The target was bacterial cyclic pyranopterin monophosphate synthase.

Target sequence: MRPRSGAAQSRPRPASPGIRLRAASATSTTPWWDRRSPVAVDEPRPNLTHLDASGRPRMVDVGEKPETDRTATASGSIHMAAATLRAVRSHAIAKGDVLAVAQTAAIMAAKRTWELVPMCHPLLLSGIHADFIDDGATMLTLSVTVRTRGRTGVEMEALTAVSVGLLTVYDMCKAIDRGMTIGNVRLDVKEGGQSGTWRRDAAP

Starting nanobody sequence: QLQLVESGGGLVQAGGSMRLSCAASGTTYIYYMGWHRQAPGKQRELVAKIDDGGLYYDDSVKGRFTISRDNTKNTVYLQMNSLKVEDTAVYYCAAAAFIGRLRSYWGQGTQVTVSS

Predicted complex (target, then binder):
């Protein structure tokens, strides 16, 4: 995908129905930016694994995947005025301790992801950790790591937790800063499962 | 393991210029890199940073300092022009990165002294 792009933001006009919900310079046939084939590294049979292939067995192609330890980490940021960040850090926000409330909201959201994301199954989560850092001036970054022992991954749980945690920061601070923007919500690391570890590479 | 290696710094006369550099070594994604400074008796403050959303400068240095990044590396530079005695501080390279958990990483600091 070509990075770049986007431009806009800004459409807090909720009157729009619909879901928006919002897809080759190389010398031969492989551009240097080539979105790699997903199975370049280890060639298992992820999903295709197989019960009947005359060759079988049990690789969980038929939805009987083994339970394994699975972890996902996502992150996102909220940009705010410097005075707003100072108020958060000094506990001067009237609605309470912003970071503590947002951490709690993120943890609760991870547990409720299946209610919000239609294709997600309910999962028993074995651990949820939410961390904030700030840049000393205008930005808070939230990272959430979710763990489970189960048959499906927890990427959506981590992403949902980050999203709701940052929305909670916005809600608690909006009386003094309506111009805050949330961005860069993304998966950073996922571990476990038959597809193994995926990790976001260092920036360009 | 993320290590931040700073270079530059030293003594310079008011009105002069100086360039700091900071290289990050490691293989993790870095959410931002930048420079903080701490003058004697004061708290550390963010001077400039680069992240995916762009550049930031503290108001006290806008127009005089420029942060930039090497296109191919996790290295950032702080070009400091028109230096003032008030810019005297220890300058720290900082980065936010995920290695097991989200954390801030700091260099050892380099002294910048601006004499009149």
């Amino acid at each position: 995908m070509r990075p770049r792009s986007g431009a806009a933001q800004s459409r807090p006009r909720p009157a729009s129905p619909g879901i928006r919900l919002r897809a080759a310079s190389a010398t031969s046939t492989t551009p240097w930016w080539d979105r790699r084939s997903p199975v370049a590294v280890d060639e298992p049979r992820p999903n295709l694994t197989h019960l009947d292939a005359s060759g079988r067995p049990r690789m969980v192609d038929v939805g009987e995947k083994p339970e394994t330890d699975r972890t996902a980490t996502a992150s996102g940021s909220i940009h705010m005025a410097a005075a707003t960040l100072r108020a958060v850090r000094s506990h001067a926000i009237a609605k309470g301790d912003v970071l503590a409330v947002a951490q709690t909201a993120a943890i609760m959201a991870a547990k409720r992801t299946w209610e919000l994301v239609p294709m997600c199954h309910p999962l028993l989560l074995s651990g949820i950790h939410a961390d904030f850092i700030d840049d000393g001036a205008t930005m808070l970054t939230l990272s959430v790591t979710v763990r489970t022992r189960g048959r499906t991954g927890v990427e959506m749980e981590a992403l949902t937790a980050v999203s709701v945690g940052l929305l909670t920061v916005y809600d608690m601070c909006k009386a003094i800063d309506r111009g805050m923007t949330i961005g860069n919500v993304r998966l950073d690391v996922k571990e476990g499962g038959q597809s193994g570890t995926w990790r976001r590479d260092a920036a360009p | 393991q993320l290590q931040l290696v700073e270079s530059g710094g030293g003594l310079v006369q008011a009105g002069g210029s100086m360039r700091l550099s900071c290289a990050a070594s490691g293989t993790t994604y870095i959410y931002y890199m930048g420079w903080h400074r701490q003058a004697p008796g004061k708290q550390r403050e963010l001077v400039a940073k680069i992240d995916d959303g762009g550049l930031y400068y503290d108001d006290s240095v806008k127009g005089r300092f420029t942060i930039s990044r090497d296109n191919t590396k996790n290295t950032v530079y702080l070009q400091m022009n028109s230096l003032k005695v008030e810019d005297t501080a220890v300058y720290y390279c900082a980065a936010a990165a995920f290695i097991g958990r989200l954390r801030s990483y700091w260099g050892q600091g380099t002294q910048v002294t601006v004499s009149s």

All structures and binding outcomes described here were predicted from modeled interfaces, and none was measured.

The first design carried R101→E in CDR3 of the nanobody and was predicted to diminish binding. R101 had lain against target D131 and formed a salt bridge with it, whereas the glutamate variant could not be placed reliably on the target. Reversing the charge probably turned an attraction into a repulsion. The starting sequence remained the baseline.

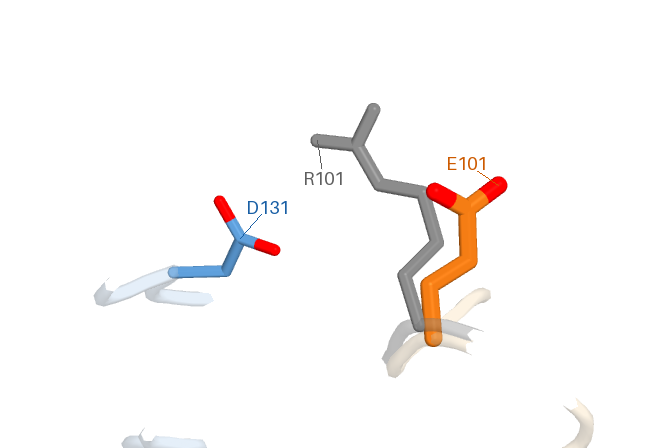
R101→E is shown beside target D131, with the old side chain in gray, the new one in orange and the target in blue. Only one of the repeated predictions is pictured each time, with dashes for its possible hydrogen bonds; the text follows the consensus of the predictions, so the two can differ.

The CDR1 replacements T27→Y, Y29→S and I30→Y were together favored by the calculation. Y29 had rested against target R186, R200 and A202. In a shifted pose, the smaller S29 kept a hydrogen bond to R186 and added one from its backbone to target D201. Binder Y27 and T28 also engaged D201, while Y30 only grazed the surface. This hold on the target loop may have outweighed losses that included the salt bridge from binder D52 to target R186. All three replacements entered the baseline.

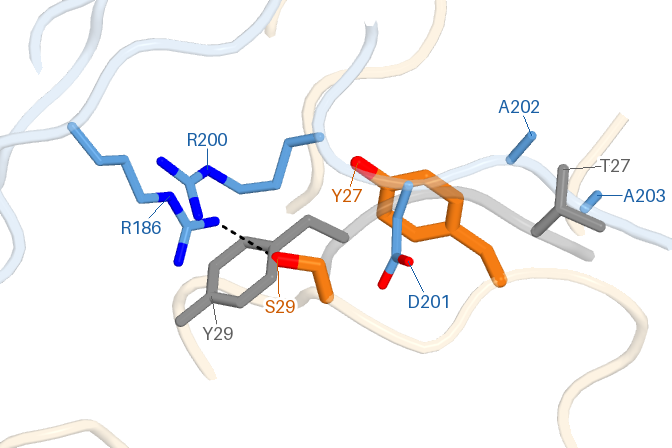
Y29→S and T27→Y are shown with target R186 and R200 to A203, with the old binder overlaid on the new pose.

Combining S29→T, D52→N and F98→K was expected to reduce affinity. The nanobody adopted a different pose, in which T29 lacked the serine's hydrogen bonds to target R186 and D201, and N52 lacked the aspartate's bonds to target H79 and N184. K98 bonded to target S143 and T145 but gave up the phenylalanine's packing against D188 and V189. The new polar contacts apparently did not offset losses across all three CDRs.

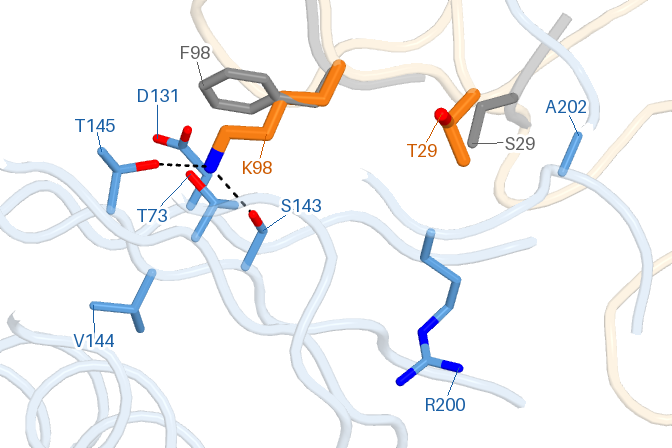
F98→K and S29→T are shown near target T73, S143, T145 and A202, with the old binder overlaid on the new pose.

The calculation strongly disfavored a design with Y27→A, D51→L and G53→H. Binder D51 had hydrogen-bonded to target H79, which a leucine side chain cannot do, and L51 lay against target M139 instead. Neither A27 nor H53 made a lasting contact. As the pose moved, binder T28 and S29 lost their bonds to target D201. A weaker hold on both H79 and D201 could explain the result, despite new hydrogen bonds elsewhere.

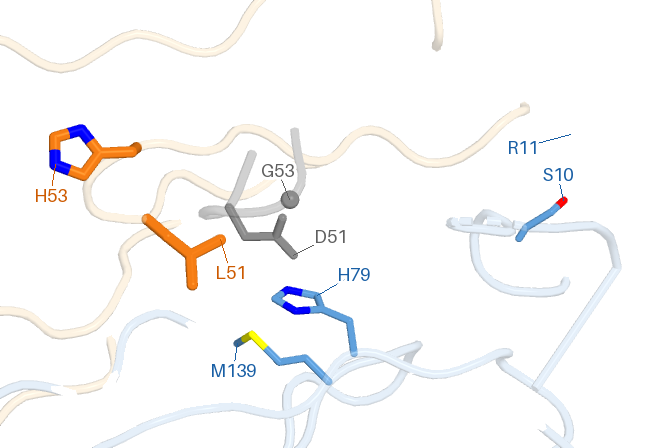
D51→L and G53→H are shown with target S10, R11, H79 and M139.

Y56→F paired with F98→I was predicted to diminish binding. The local changes were modest: F56 touched target A137 as well as T138, and I98 kept target T73 and D188 but no longer reached V189. The cost may have come from the accompanying shift, which removed CDR1 contacts with target D201 and brought binder D51 near the like-charged target D135. The baseline was retained.

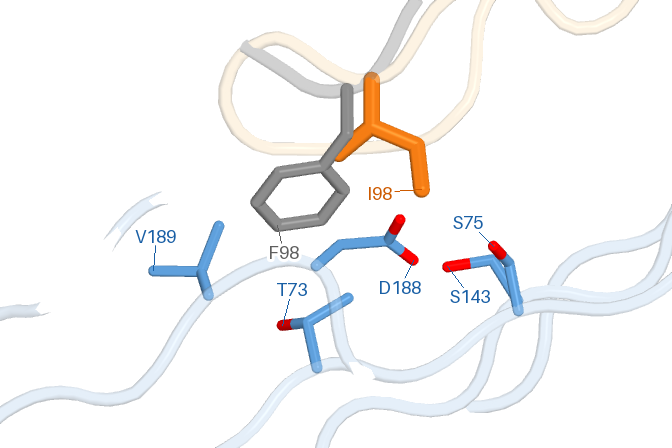
F98→I is shown among target T73, S75, S143, D188 and V189.

A design bearing Y30→D, Y32→M and K49→Y was expected to reduce affinity sharply. It yielded no dependable model of the complex. In the baseline, Y32 packed against target D135 and M139, and K49 formed a salt bridge with D135 and a hydrogen bond with target T138. Removing both the ring and the positive charge around D135 was a plausible cause, although an effect of the peripheral position 30 could not be excluded.

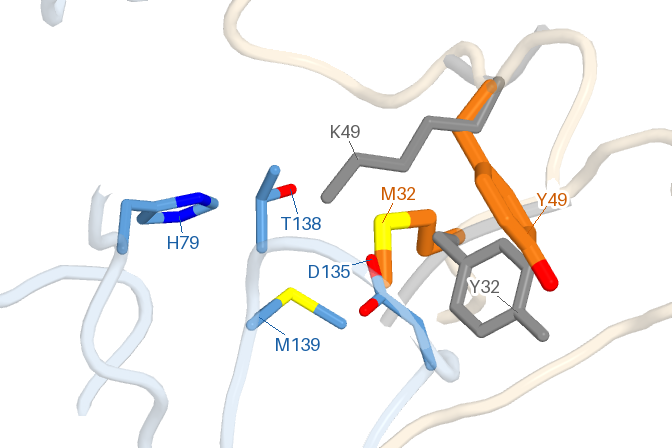
Y32→M and K49→Y are shown near target D135, T138 and M139, with the variant overlaid on the baseline pose.

The single replacement Y31→H was predicted to boost binding greatly. The tyrosine had hydrogen-bonded to target S75 and D188. Histidine gave up D188 but bonded to target S75, S77, N184 and R186, and extended its packing to G76 and N184. Its compact ring, with nitrogens able to donate or accept hydrogen bonds, appeared to suit this polar patch better than the longer tyrosine with its single hydroxyl. H31 was carried forward.

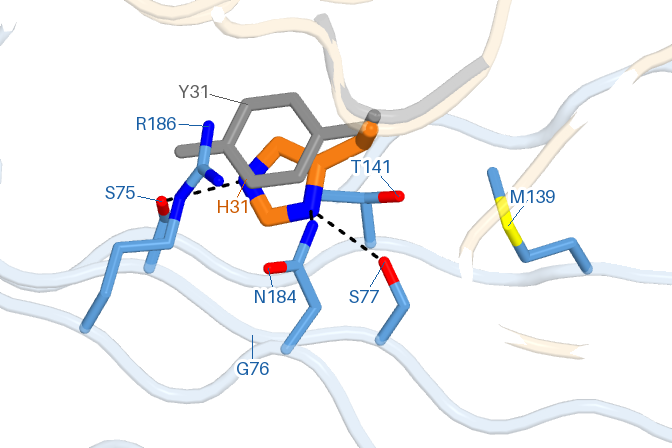
Y31→H is shown with target S75, G76, S77, T141, N184 and R186.

Against this new baseline, S29→T alone was disfavored by the calculation. Threonine still touched target R200 and hydrogen-bonded to D201, but the serine's bonds to target R186 and its backbone bond to D201 were gone. The pose moved, and binder H31 lost its packing against target N184. Even one added methyl group seemed enough to unsettle CDR1.

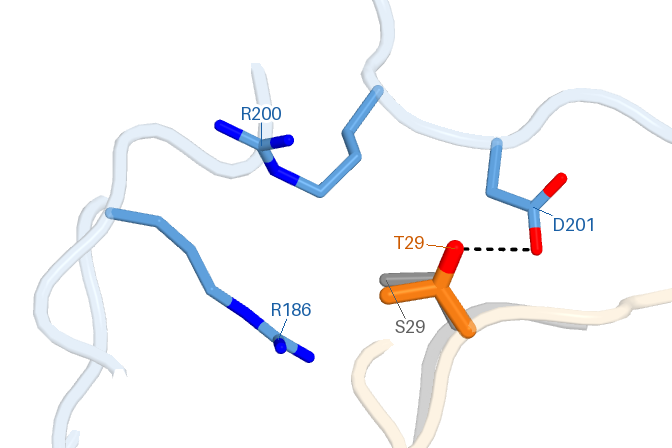
S29→T is shown beside target R186, R200 and D201.

Y27→R with G53→N left predicted binding essentially unchanged. R27 only brushed target D201, against which the tyrosine had packed. N53 gained contact with target H79, while binder D51 lost its hydrogen bond to that residue. The gain and losses may have canceled, and neither replacement was kept.

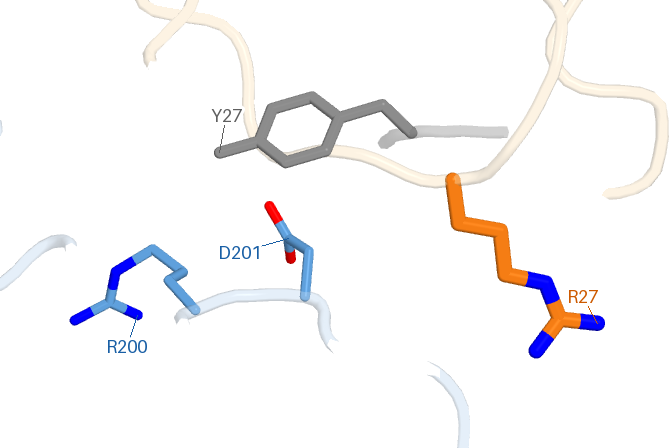
Y27→R is shown next to target R200 and D201.

Reduced affinity was expected from T28→K together with S29→D. The aspartate formed salt bridges with target R186 and R200, yet the pose shifted and both positions lost their hydrogen bonds to target D201. Pairing with the two arginines apparently could not make up for releasing D201, whose own negative charge may also have opposed D29.

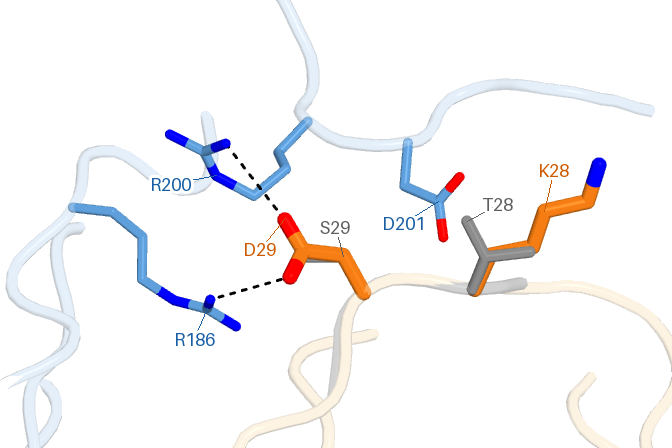
S29→D and T28→K are shown with target R186, R200 and D201.

The design combining Y32→L and S104→G was heavily disfavored by the calculation. Its position on the target could not be established. S104 had made only marginal contact, whereas Y32 had covered target D135 and M139. As with the earlier design containing M32, loss of the broad aromatic ring was a likely contributor, though glycine may also have loosened CDR3.

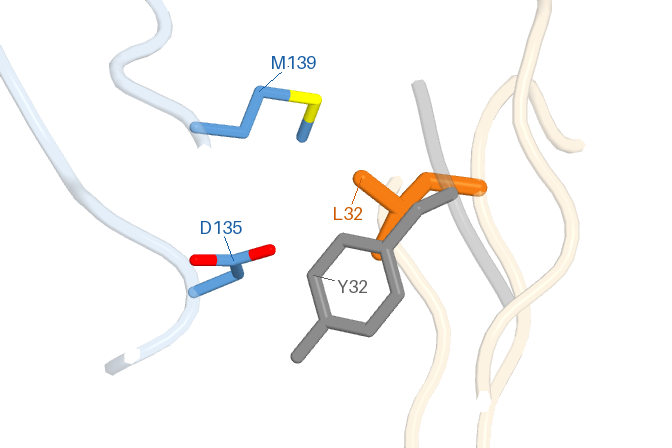
Y32→L is shown against target D135 and M139, with the variant overlaid on the baseline pose.

S29→D, this time with Y56→Q, was predicted to diminish binding. In a displaced pose, D29 again paired with target R186 and R200 and lost the backbone bond to D201. Q56 made no persistent contact where the tyrosine ring had rested on target A137 and T138. Either loss could have been responsible.

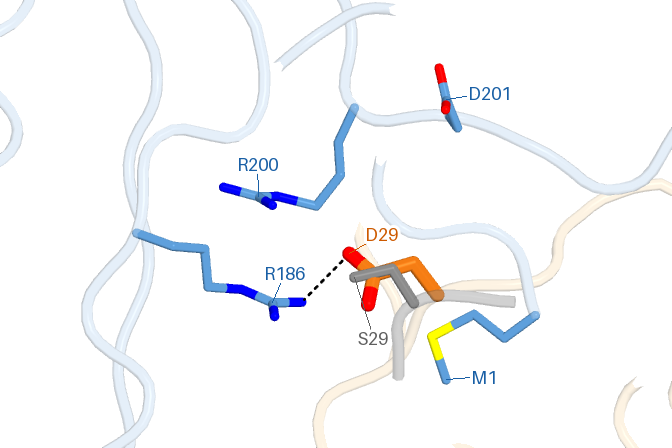
S29→D is shown with target M1, R186, R200 and D201.

Introducing K49→E, D52→L and R103→M was expected to reduce affinity severely. No trustworthy pose emerged, so any explanation rested on the baseline contacts. Glutamate put a negative charge where K49 had paired with target D135, and leucine could not reproduce the hydrogen bonds from D52 to target H79 and the N184 backbone. R103 had scarcely met target I133, making the CDR2 replacements the likelier causes.

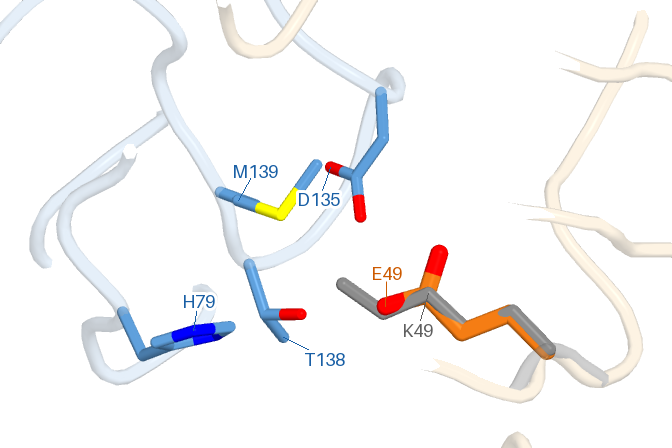
K49→E is shown near target H79, D135, T138 and M139, with the variant overlaid on the baseline pose.

The calculation strongly disfavored the combination of S29→N, Y56→F and L102→Y. The binding geometry was left uncertain. L102 had nestled among target I133, T141, L142 and S143, a strand surface where tyrosine may have been too bulky. Asparagine could also have disturbed the hydrogen bonds at binder position 29, and the three effects could not be separated.

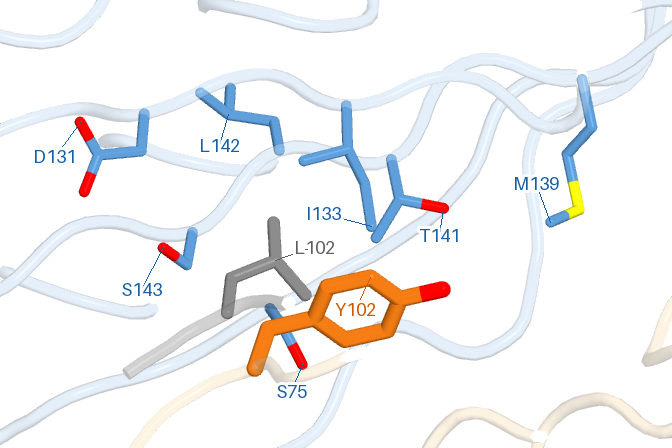
L102→Y is shown among target I133, T141, L142 and S143, with the variant overlaid on the baseline pose.

On its own, L102→I was predicted to diminish binding. Isoleucine retained target I133, T141 and S143 but lost L142, and the pose shifted. Because the two side chains match in size and are both hydrophobic, the result pointed to shape: leucine branches farther from the backbone and probably fitted this patch more closely.

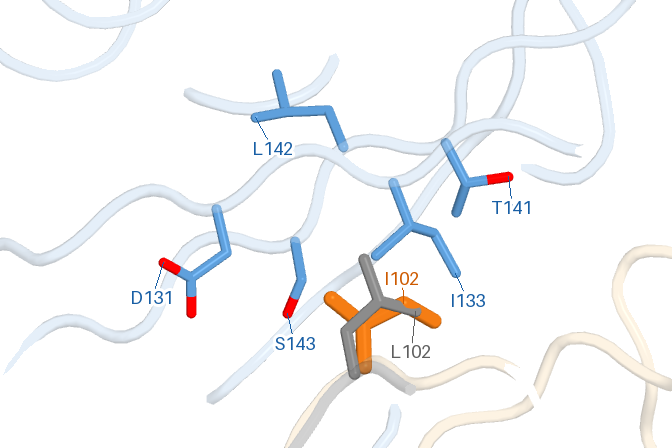
L102→I is shown with target D131, I133, T141, L142 and S143.

A large reduction in affinity was expected for S29→K with Y30→W. The variant could not be positioned with confidence. Lysine introduced a long, positive side chain where serine had sat beside target R186 and R200, so crowding and repulsion were both plausible. Y30 had only skimmed the target, and its contacts said little about the effect of tryptophan.

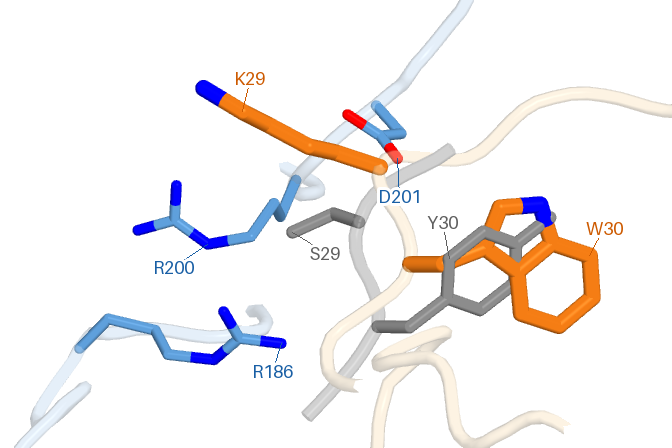
S29→K and Y30→W are shown near target R186, R200 and D201, with the variant overlaid on the baseline pose.

G53→V together with S104→I was expected to enhance affinity. Valine packed against target H79, which glycine had hardly reached, and binder L102 gained contact with target F132, although binder D51 lost its hydrogen bond to H79. Like the serine before it, I104 only grazed target I133 and D134. Added nonpolar packing may have helped, but N53 had also reached H79 in a design with no net gain, and neither replacement was tested alone. Both were kept.

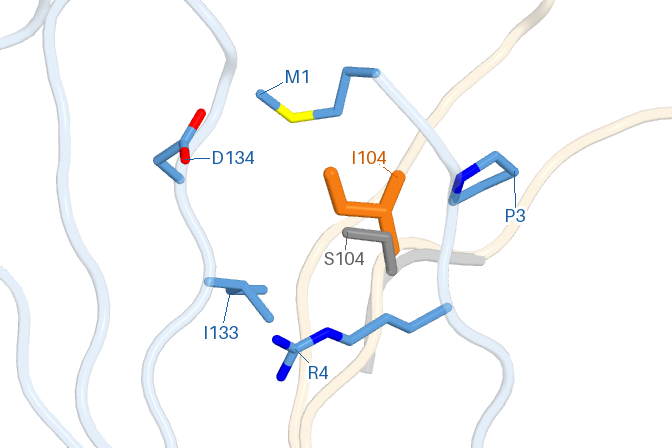
S104→I is shown with target M1, P3, R4, I133 and D134, with the old binder overlaid on the new pose.

This design was the best overall and was predicted to bind far better than the starting nanobody. It carried T27→Y, Y29→S, I30→Y, Y31→H, G53→V and S104→I.

Final nanobody sequence: QLQLVESGGGLVQAGGSMRLSCAASGYTSYHYMGWHRQAPGKQRELVAKIDDVGLYYDDSVKGRFTISRDNTKNTVYLQMNSLKVEDTAVYYCAAAAFIGRLRIYWGQGTQVTVSS

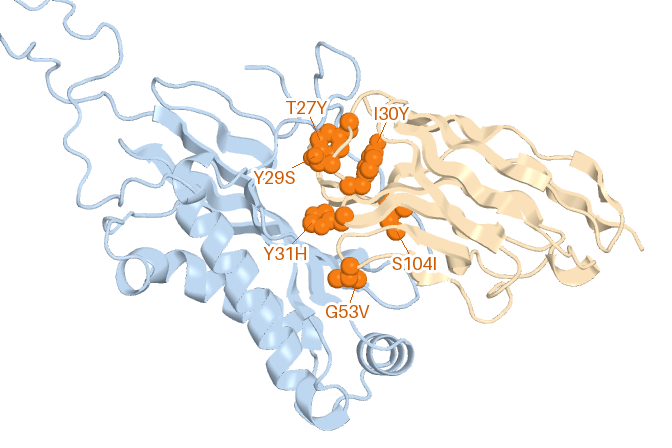
The whole final complex is shown with the target in pale blue, the binder in pale orange and the side chains that differ from the start as orange spheres.

Overall, the predictions favored a binder that matched the target's strands closely while holding the adjoining loops. In CDR1 they preferred histidine at 31, hydrogen-bonded to target S75, S77, N184 and R186, and a small serine at 29, whose backbone bonded to target R186 and D201, with binder Y27 and T28 also holding D201. In CDR3 they preferred leucine at 102, against target F132, I133 and T141 to S143. Single replacements supported the choices at 29, 31 and 102.

Evidence from combined replacements was less direct. It favored aromatic binder residues at 32, 56 and 98, facing target D135 and M139, A137 and T138, and T73 and D188, respectively. It also favored a positive K49 opposite target D135, and binder D51, D52 and V53 around target H79. The calculation disfavored designs with larger or charged residues at 29, a differently shaped side chain at 102, or glutamate at 49 or 101, although the starting R101 salt bridge was absent from the final interface. New salt bridges or hydrogen bonds brought no predicted benefit in designs that loosened the hold of CDR1 on target D201.